Student: The target is a DUF3037 domain-containing protein from Actinomycetota, with this sequence: MRDVYEYAVIRVVPRVERGELINAGVVLYCQPRDYLCARVELDETRLHALDAHADVDGVRHALGAYELSCTTDAGPLGGEPLGSRFRWLTAPRSTIVQTGPVHAGLTADPGAELERLVARLVRSL

The starting binder is a nanobody: QLQLVESGGGLVQAGGSMRLSCAASRNIDFYMMGWHRQAPGKQRELVAKIGNYVTLYADSVKGRFTISRDNTKNTVYLQMNSLKVEDTAVYYCAAFSRLEYKYYWGQGTQVTVSS

Folding the sequences together gives this model.
Amino acid sequence: MRDVYEYAVIRVVPRVERGELINAGVVLYCQPRDYLCARVELDETRLHALDAHADVDGVRHALGAYELSCTTDAGPLGGEPLGSRFRWLTAPRSTIVQTGPVHAGLTADPGAELERLVARLVRSL
Amino acid sequence: QLQLVESGGGLVQAGGSMRLSCAASRNIDFYMMGWHRQAPGKQRELVAKIGNYVTLYADSVKGRFTISRDNTKNTVYLQMNSLKVEDTAVYYCAAFSRLEYKYYWGQGTQVTVSS
């Protein structure tokens, strides 16, 4: 059975005023499966190609924050609905690390879908 | 499937140090590894988690505890310094799988801090 999921690319915009960006992760929400997870992967060579003076450690920290914000995946802290968390994570922002637009799809396996999206959208090869 | 075995717990005086180890039965590259603890009569709480680029610590242990991993040995460590009586708990190694969307837990190791 396939269920509706939503995802957004996590992207790095080293100079917000120029609007140039690279993809560096995916956050995926599948409400029917109670699934919220992110995977991040920074290509530093591509980042430096856009901005030779980019703060790579700052970018890593911000990307890691997206990943870790999903890490209470079992909901043990009680009360934060995953959908609300996803909406907060994907809210439009003008920060160096931000998400792109939310997209929808169908999947039978959101964990495998997250890996497939990272491979397709984030990795150069 | 994934098995986690903690070691290194025991009795220590307040102000002392202790290092916990967690040996995994499989390659830990694809898991988000962490340590949780449960004191008597309390709920299990996160102590530390090691992600791809950052680590997360509970406020109560920041500056005193350090999580690390050795992927060649499939082992995660928790270095605990400046121990307090409040740190007394059973400490559990945890592995979260993004693919399976589930936690794997170790059996726990007792840490007792005496004043």
């Amino acid at each position: 059975m396939r269920d509706v999921y939503e995802y957004a690319v996590i992207r790095v915009v080293p100079r917000v005023e120029r609007g140039e960006l690279i993809n560096a992760g995916v956050v995926l929400y599948c409400q029917p499966r109670d699934y919220l997870c992110a995977r991040v992967e920074l290509d530093e060579t591509r980042l430096h190609a856009l901005d030779a003076h980019a703060d790579v450690d700052g970018v890593r920290h911000a990307l890691g924050a997206y990943e870790l914000s999903c890490t209470t995946d079992a909901g043990p802290l009680g009360g934060e609905p995953l959908g609300s968390r996803f909406r907060w994570l994907t809210a439009p922002r003008s920060t160096i690390v931000q998400t792109g637009p939310v997209h929808a799809g169908l999947t039978a396996d959101p964990g495998a879908e997250l890996e497939r999206l990272v491979a397709r959208l984030v990795r150069s090869l | 499937q994934l098995q986690l075995v903690e070691s290194g717990g025991g009795l220590v005086q307040a102000g002392g140090s202790m290092r916990l180890s967690c040996a995994a039965s499989r390659n830990i590259d694809f898991y988000m590894m962490g340590w949780h603890r449960q004191a008597p009569g309390k709920q299990r709480e996160l102590v530390a988690k090691i992600g791809n680029y950052v680590t997360l610590y509970a406020d109560s242990v920041k500056g005193r505890f350090t999580i690390s991993r050795d992927n060649t040995k499939n082992t995660v460590y928790l270095q605990m310094n400046s121990l307090k009586v409040e740190d007394t708990a059973v400490y559990y190694c945890a592995a979260f799988s993004r693919l399976e969307y589930k936690y794997y837990w170790g059996q726990g190791t007792q840490v007792t801090v005496s004043s």

How does it sit on the target?

Tutor: Every structure and binding outcome here is a computed prediction, with no experimental measurement behind it. Residues are numbered sequentially along each chain, not by an antibody scheme.

The binder's CDR2 lies along a target helix. Binder Y53 rests against target V40, R60 and L63 and hydrogen-bonds to the L42 backbone, while binder V54 covers target H61, G64 and L68. Binder N52 and K49 add hydrogen bonds, and M32 in CDR1 leans on target E67 and L68. In CDR3, R98 lies over target C37 and forms a salt bridge with E67, Y101 meets the target strand at D34 and Y35, and L99 touches G111 and A112 on another target helix.

Student: What does R98I do in the first round?

Tutor: It is predicted to bind much more weakly. Arginine paired with target E67 and hydrogen-bonded to the A38 backbone, and an isoleucine side chain can do neither. The variant has no reliable pose, so that explanation is an inference from the old contacts.

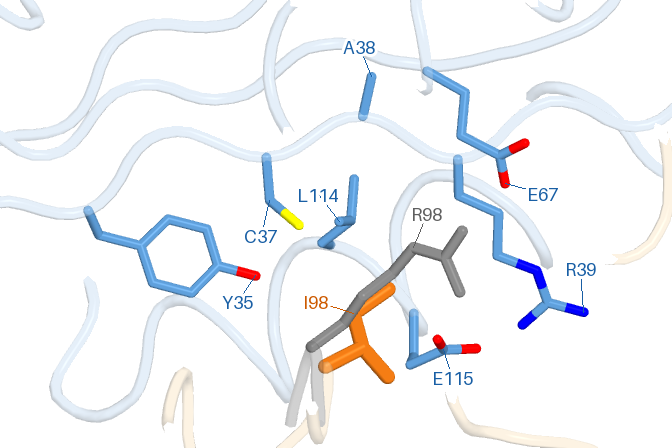
R98I laid onto the earlier pose near target C37, A38 and E67, with the old side chain gray, the new one orange and target residues blue. Throughout, dashed lines are the polar contacts of just the one model drawn; only those that persist from model to model count as bonds in the text.

Student: What about T55A, L99R and Y101H together?

Tutor: That combination is predicted to bind much more tightly and becomes the working design. Binder R99 keeps leucine's contact with target G111 and A112 and adds salt bridges to D109 and E115. Binder H101 still rests on target Y35, without tyrosine's hydrogen bonds to the strand, and position 55 only grazes target L68 either way. Elsewhere, binder D29 gains salt bridges to target R39 and R123, though it also nears the like-charged E41. Pairing arginine with an acidic patch is a plausible source of the gain, but this round cannot separate the mutations.

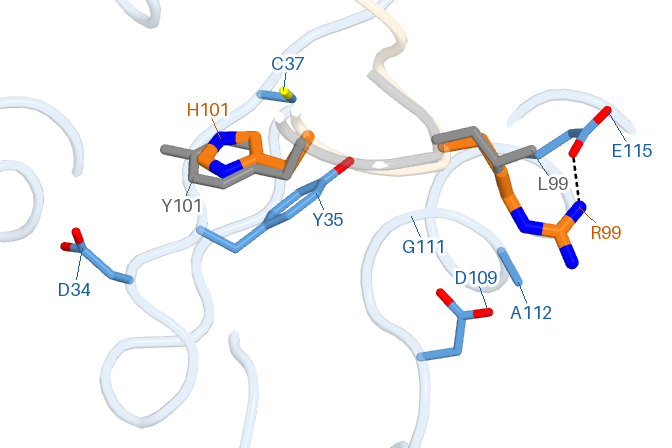
L99R and Y101H beside target D34, Y35, D109 and E115.

Student: And R99K, which keeps the charge?

Tutor: Weaker binding is predicted. Lysine only brushes target D109, G111 and E115, and the salt bridges are gone. Arginine's longer reach and broad charged tip probably let it engage both acids where lysine cannot.

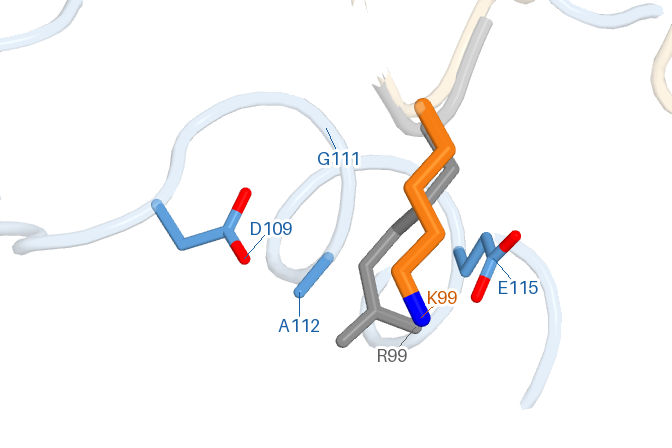
R99K with target D109, G111 and E115.

Student: How does N52K fare in CDR2?

Tutor: It is predicted to bind more tightly, so K52 joins the working design. Asparagine's hydrogen bond to the target V40 backbone gives way to packing against V40, while the binder backbone still bonds to target E67. Binder M32 and L56 gain contact with target L68, binder K49 gains a hydrogen bond to target T71, and binder D29 loses its charged contacts, favorable and unfavorable alike. The benefit may come from this wider settling as much as from lysine itself.

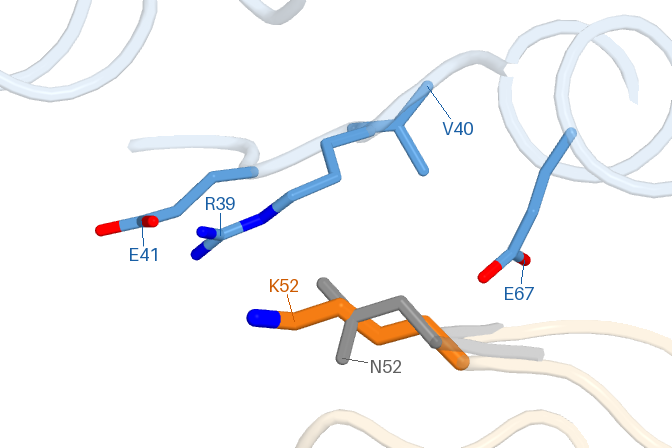
N52K beside target V40 and E67.

Student: What happens next door with G51N?

Tutor: The variant is predicted to bind more weakly. Glycine hardly touched target E67 and L68, whereas asparagine hydrogen-bonds to E67 and the G64 backbone and presses on L68. Despite these and other gains, binder F30, M32 and K52 lose their packing on target R39, E67 and V40, respectively. Making room for a side chain may cost more than its new bonds return.

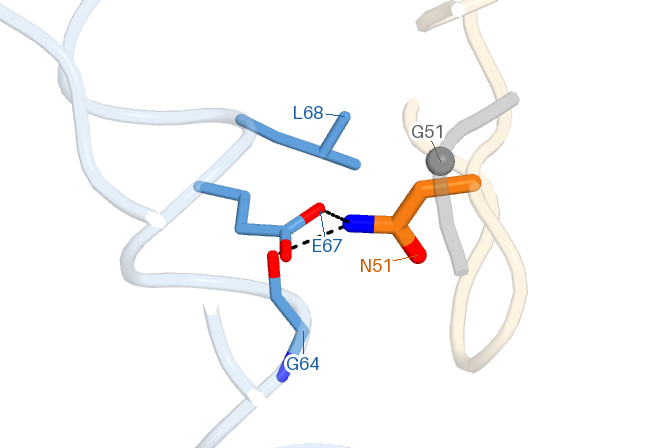
G51N against target G64, E67 and L68.

Student: What does Y53E do?

Tutor: Predicted binding is much weaker. Tyrosine lay against target V40, R60 and L63 and bonded to the L42 backbone, but glutamate merely grazes R60. The pose shifts, and binder K52 loses its hold on target V40 and E67. This site seems to need the ring's broad surface, and a nearby arginine does not guarantee glutamate a salt bridge.

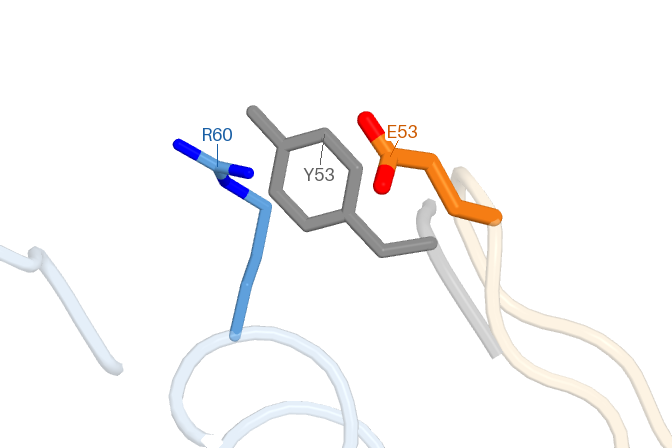
Y53E near target R60, with the old binder laid onto the new pose.

Student: Back in CDR3, how does R98V turn out?

Tutor: It is predicted to bind more weakly. Valine keeps the backbone hydrogen bond to target Y35 and the packing on C37 and R39, but the salt bridge to E67 disappears, which is the likely cost. The contacts don't explain why valine suffers less than isoleucine did in the starting design.

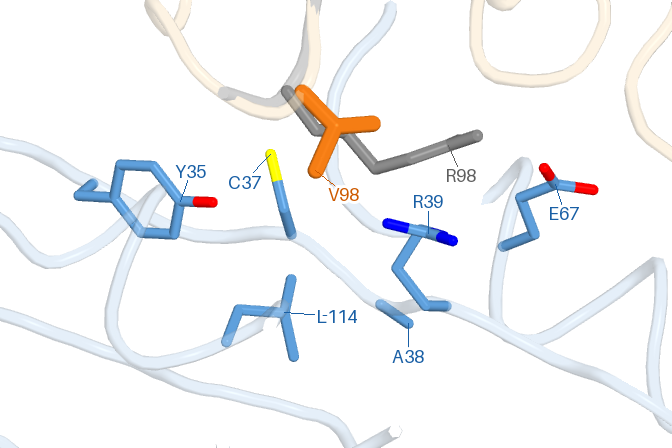
R98V among target Y35, C37, R39 and E67.

Student: And a large aromatic, with R99W?

Tutor: That design is predicted to bind much more weakly. Tryptophan lies against target G111, A112 and E115, but cannot form arginine's salt bridges with D109 and E115. Covering the patch appears to be a poor substitute for matching its charge, even with contacts gained elsewhere.

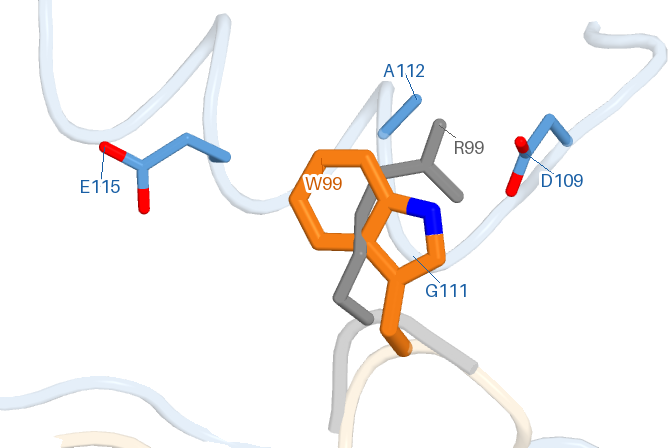
R99W beside target D109, G111, A112 and E115.

Student: What about R99Y?

Tutor: Again the prediction is much weaker binding. Tyrosine touches target G111 and A112, and its hydroxyl picks up neither of the acids that arginine held. Binder L56 also comes off target L68.

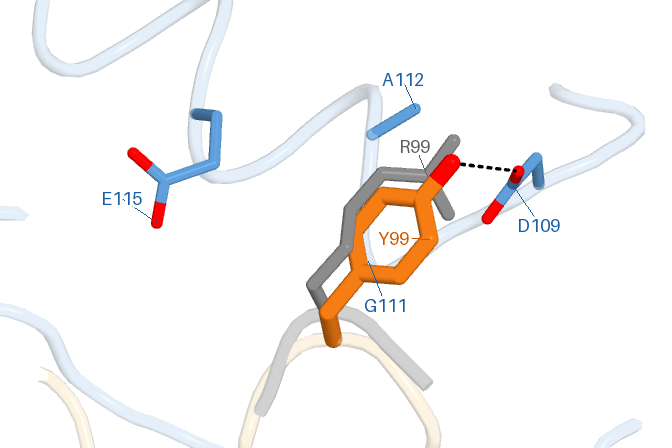
R99Y with target D109, G111, A112 and E115.

Student: What comes of G51R?

Tutor: It is predicted to bind much more weakly. No dependable pose emerges, so there are no new contacts to read. Glycine sat close to target E67 and L68, and arginine is probably too bulky there, however attractive E67's charge might look.

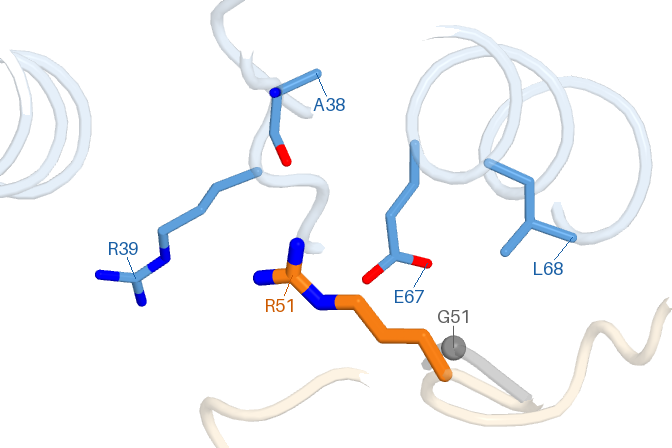
G51R laid onto the earlier pose, near target R39, E67 and L68.

Student: How does R98Y compare with the working design?

Tutor: Predicted binding is about the same, and R98 stays. Tyrosine preserves the backbone bond to target Y35 and the packing on C37 and R39, and it replaces the E67 salt bridge with a hydrogen bond and packing. It also removes a positive charge from beside target R39, although binder F30, L56 and F96 lose contacts. Set beside valine, this suggests that reaching E67 with a polar group matters more than carrying a charge.

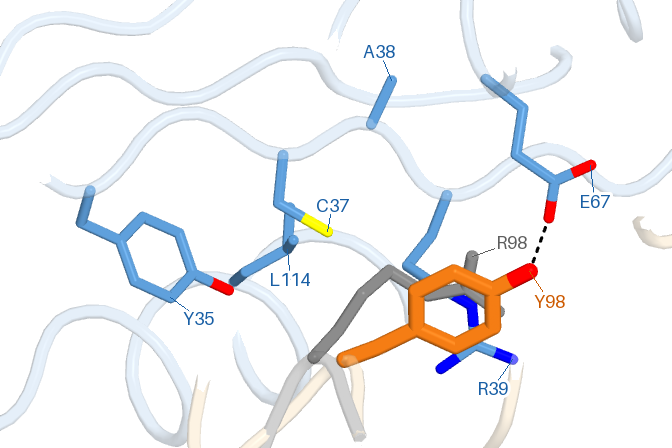
R98Y among target Y35, C37, R39 and E67.

Student: And R99F?

Tutor: Phenylalanine there is predicted to make binding much weaker. It rests on target G111 and E115, with no salt bridge to D109 or E115. Each aromatic tried here finds some surface to touch, so the missing charge pairing is the likeliest shared problem.

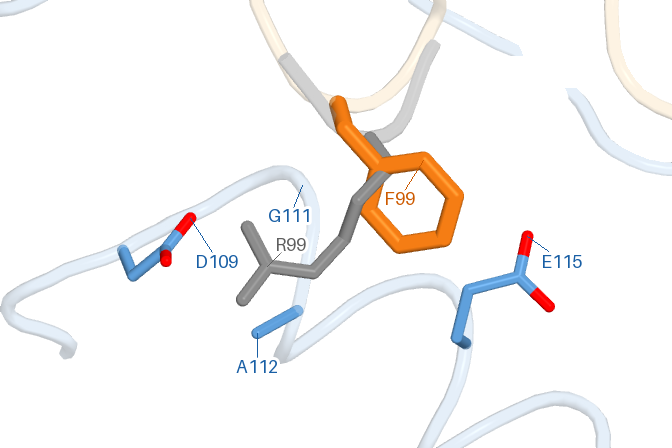
R99F near target D109, G111 and E115.

Student: What does G51L give?

Tutor: This variant is predicted to bind much more weakly. Leucine packs against target E67 and L68, which glycine only skimmed, but binder M32 loses E67, binder F96 loses target C37, and binder R99 loses its salt bridge to target D109. With polar, charged and hydrophobic replacements all disfavored, position 51 seems to need glycine's small size or backbone freedom.

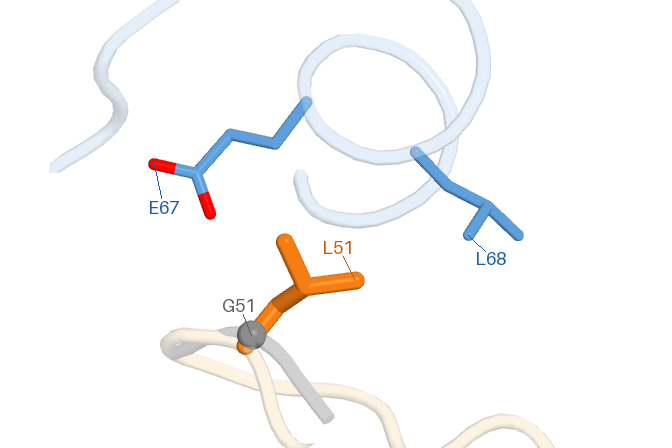
G51L against target E67 and L68.

Student: Over in CDR1, what about M32I?

Tutor: Tighter binding is predicted, and I32 is carried into the working design. Methionine spread over target E67, L68 and T71, while isoleucine touches only L68. Meanwhile binder K49 gains a hydrogen bond to the target L68 backbone, and binder R98 to the target A38 backbone. The shorter, branched side chain may let its neighbors seat better, even though it touches less itself.

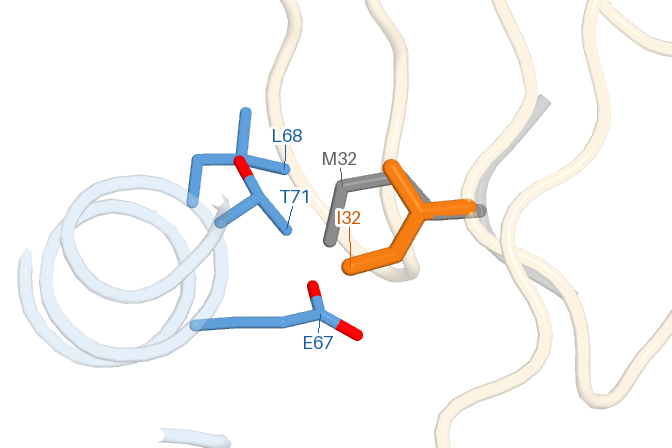
M32I beside target E67, L68 and T71.

Student: What happens in the round combining K49H, R99S and H101I?

Tutor: The result is predicted to bind much more weakly. Binder K49 had hydrogen bonds to target L68 and T71 and a salt bridge to D73, whereas histidine just rests on T72. Binder S99 makes no lasting contact, and binder I101 keeps target Y35 but drops the bond to the D34 backbone. Polar contacts vanish at every mutated site, so the loss cannot be assigned to one.

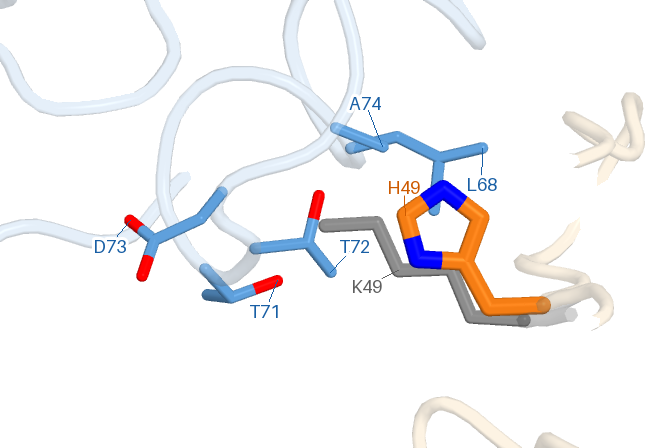
K49H with target L68, T71, T72 and D73.

Student: And A55T, R99L and H101Y, which restore the starting residues?

Tutor: Together they are predicted to weaken binding greatly. Binder L99 touches target G111 but gives up the salt bridges to D109 and E115. Binder Y101 lies on target Y35 and C37 and bonds to the L36 backbone instead of D34, while position 55 remains peripheral. The earlier trio thus still matters with K52 and I32 in place, though its members remain unseparated here.

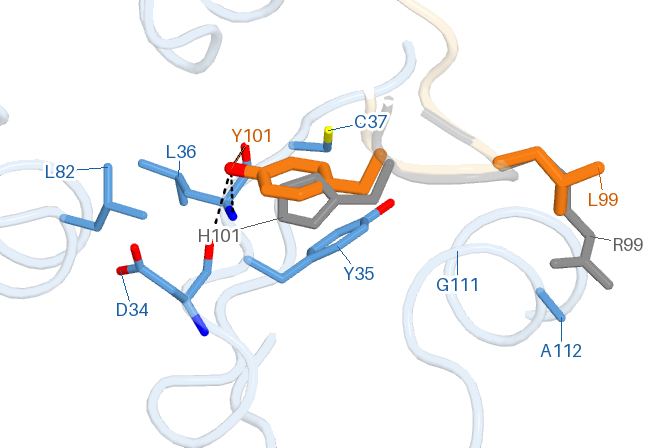
R99L and H101Y near target Y35, L36, C37 and G111.

Student: What does H101Q do alone?

Tutor: It is predicted to bind much more weakly. Glutamine still touches target Y35, but its hydrogen bond goes to the L36 backbone rather than D34. Binder F96 also loses target C37, and binder R98 its bond to target A38. Position 101 therefore matters in its own right, perhaps because histidine helps align CDR3 along the strand.

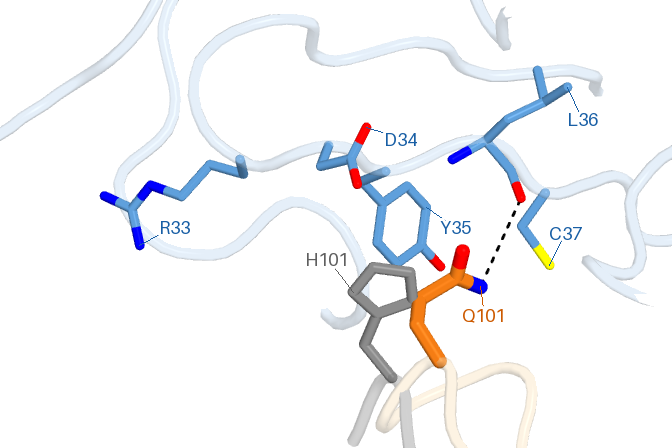
H101Q beside target D34, Y35 and L36.

Student: How about L56Y?

Tutor: Predicted binding is essentially unchanged, so L56 remains. Leucine rested on target L68, which tyrosine scarcely reaches, suggesting that this contact contributes little. Binder H101 also loses its bond to target D34, so that bond alone probably doesn't explain histidine's value.

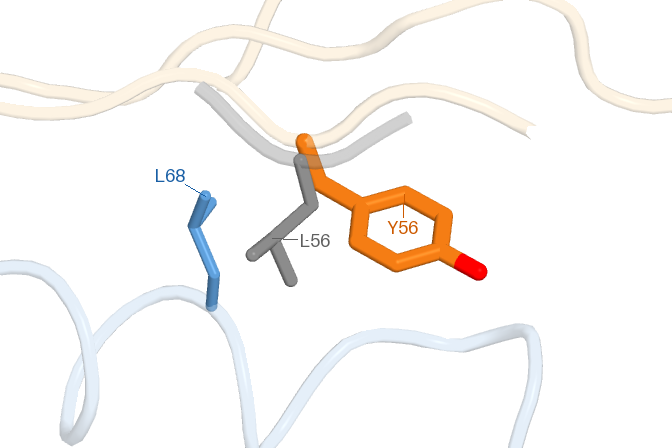
L56Y next to target L68.

Student: What do I32R, Y53H and V54M do together?

Tutor: That design is predicted to bind much more weakly. Binder I32 and V54 both lay against target L68, and Y53 covered target V40, R60 and L63. The variant cannot be placed with confidence. Adding charge and reshaping this largely hydrophobic face may spoil the fit, but no single mutation can be blamed.

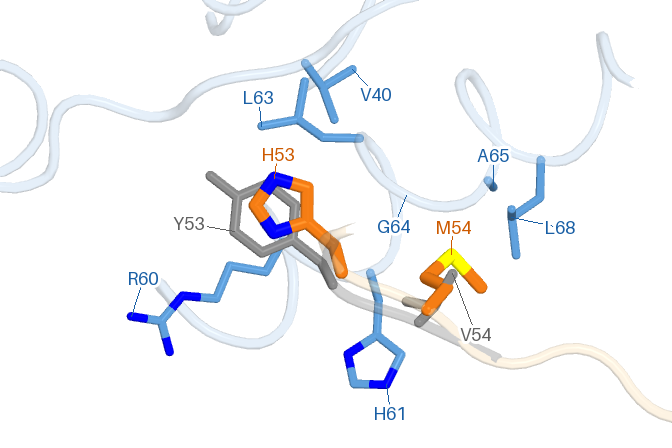
Y53H and V54M laid onto the earlier pose, near target V40, R60, H61 and L68.

Student: Which design comes out best overall?

Tutor: The one carrying M32I, N52K, T55A, L99R and Y101H. It is predicted to bind much more tightly than the start, with a confidently modelled interface. Its sequence is: QLQLVESGGGLVQAGGSMRLSCAASRNIDFYIMGWHRQAPGKQRELVAKIGKYVALYADSVKGRFTISRDNTKNTVYLQMNSLKVEDTAVYYCAAFSRREHKYYWGQGTQVTVSS

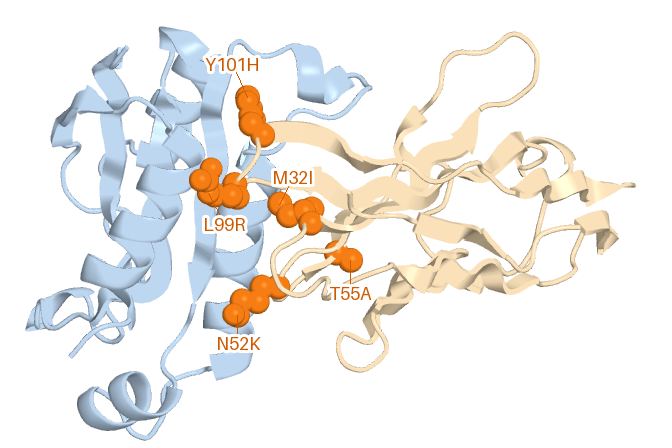
The whole final complex, with the target pale blue, the binder pale orange and side chains that differ from the start as orange spheres.

Student: So what does this target want from a binder?

Tutor: In CDR3, the predictions favor arginine at 99 to pair with target D109 and E115, and histidine at 101 against target Y35. At 98 they favor a long side chain that covers target C37 and R39 and offers E67 a polar group, as arginine and tyrosine both do.

Along the target helix, they favor tyrosine at binder position 53 against target V40, R60 and L63, and isoleucine at 32 against target L68, with lysine at 52 beside target V40. Binder V54 on the helix and K49 by target T71 and D73 also belong to the favored interface, though neither is tested alone. Position 56 accepts leucine or tyrosine.

The predictions argue against replacing glycine at 51, putting glutamate at 53 or glutamine at 101, using branched hydrophobic residues at 98, or trading arginine at 99 for lysine or an aromatic. A mutation that adds contacts of its own can still weaken predicted binding, so judge it also by what happens to its neighbors.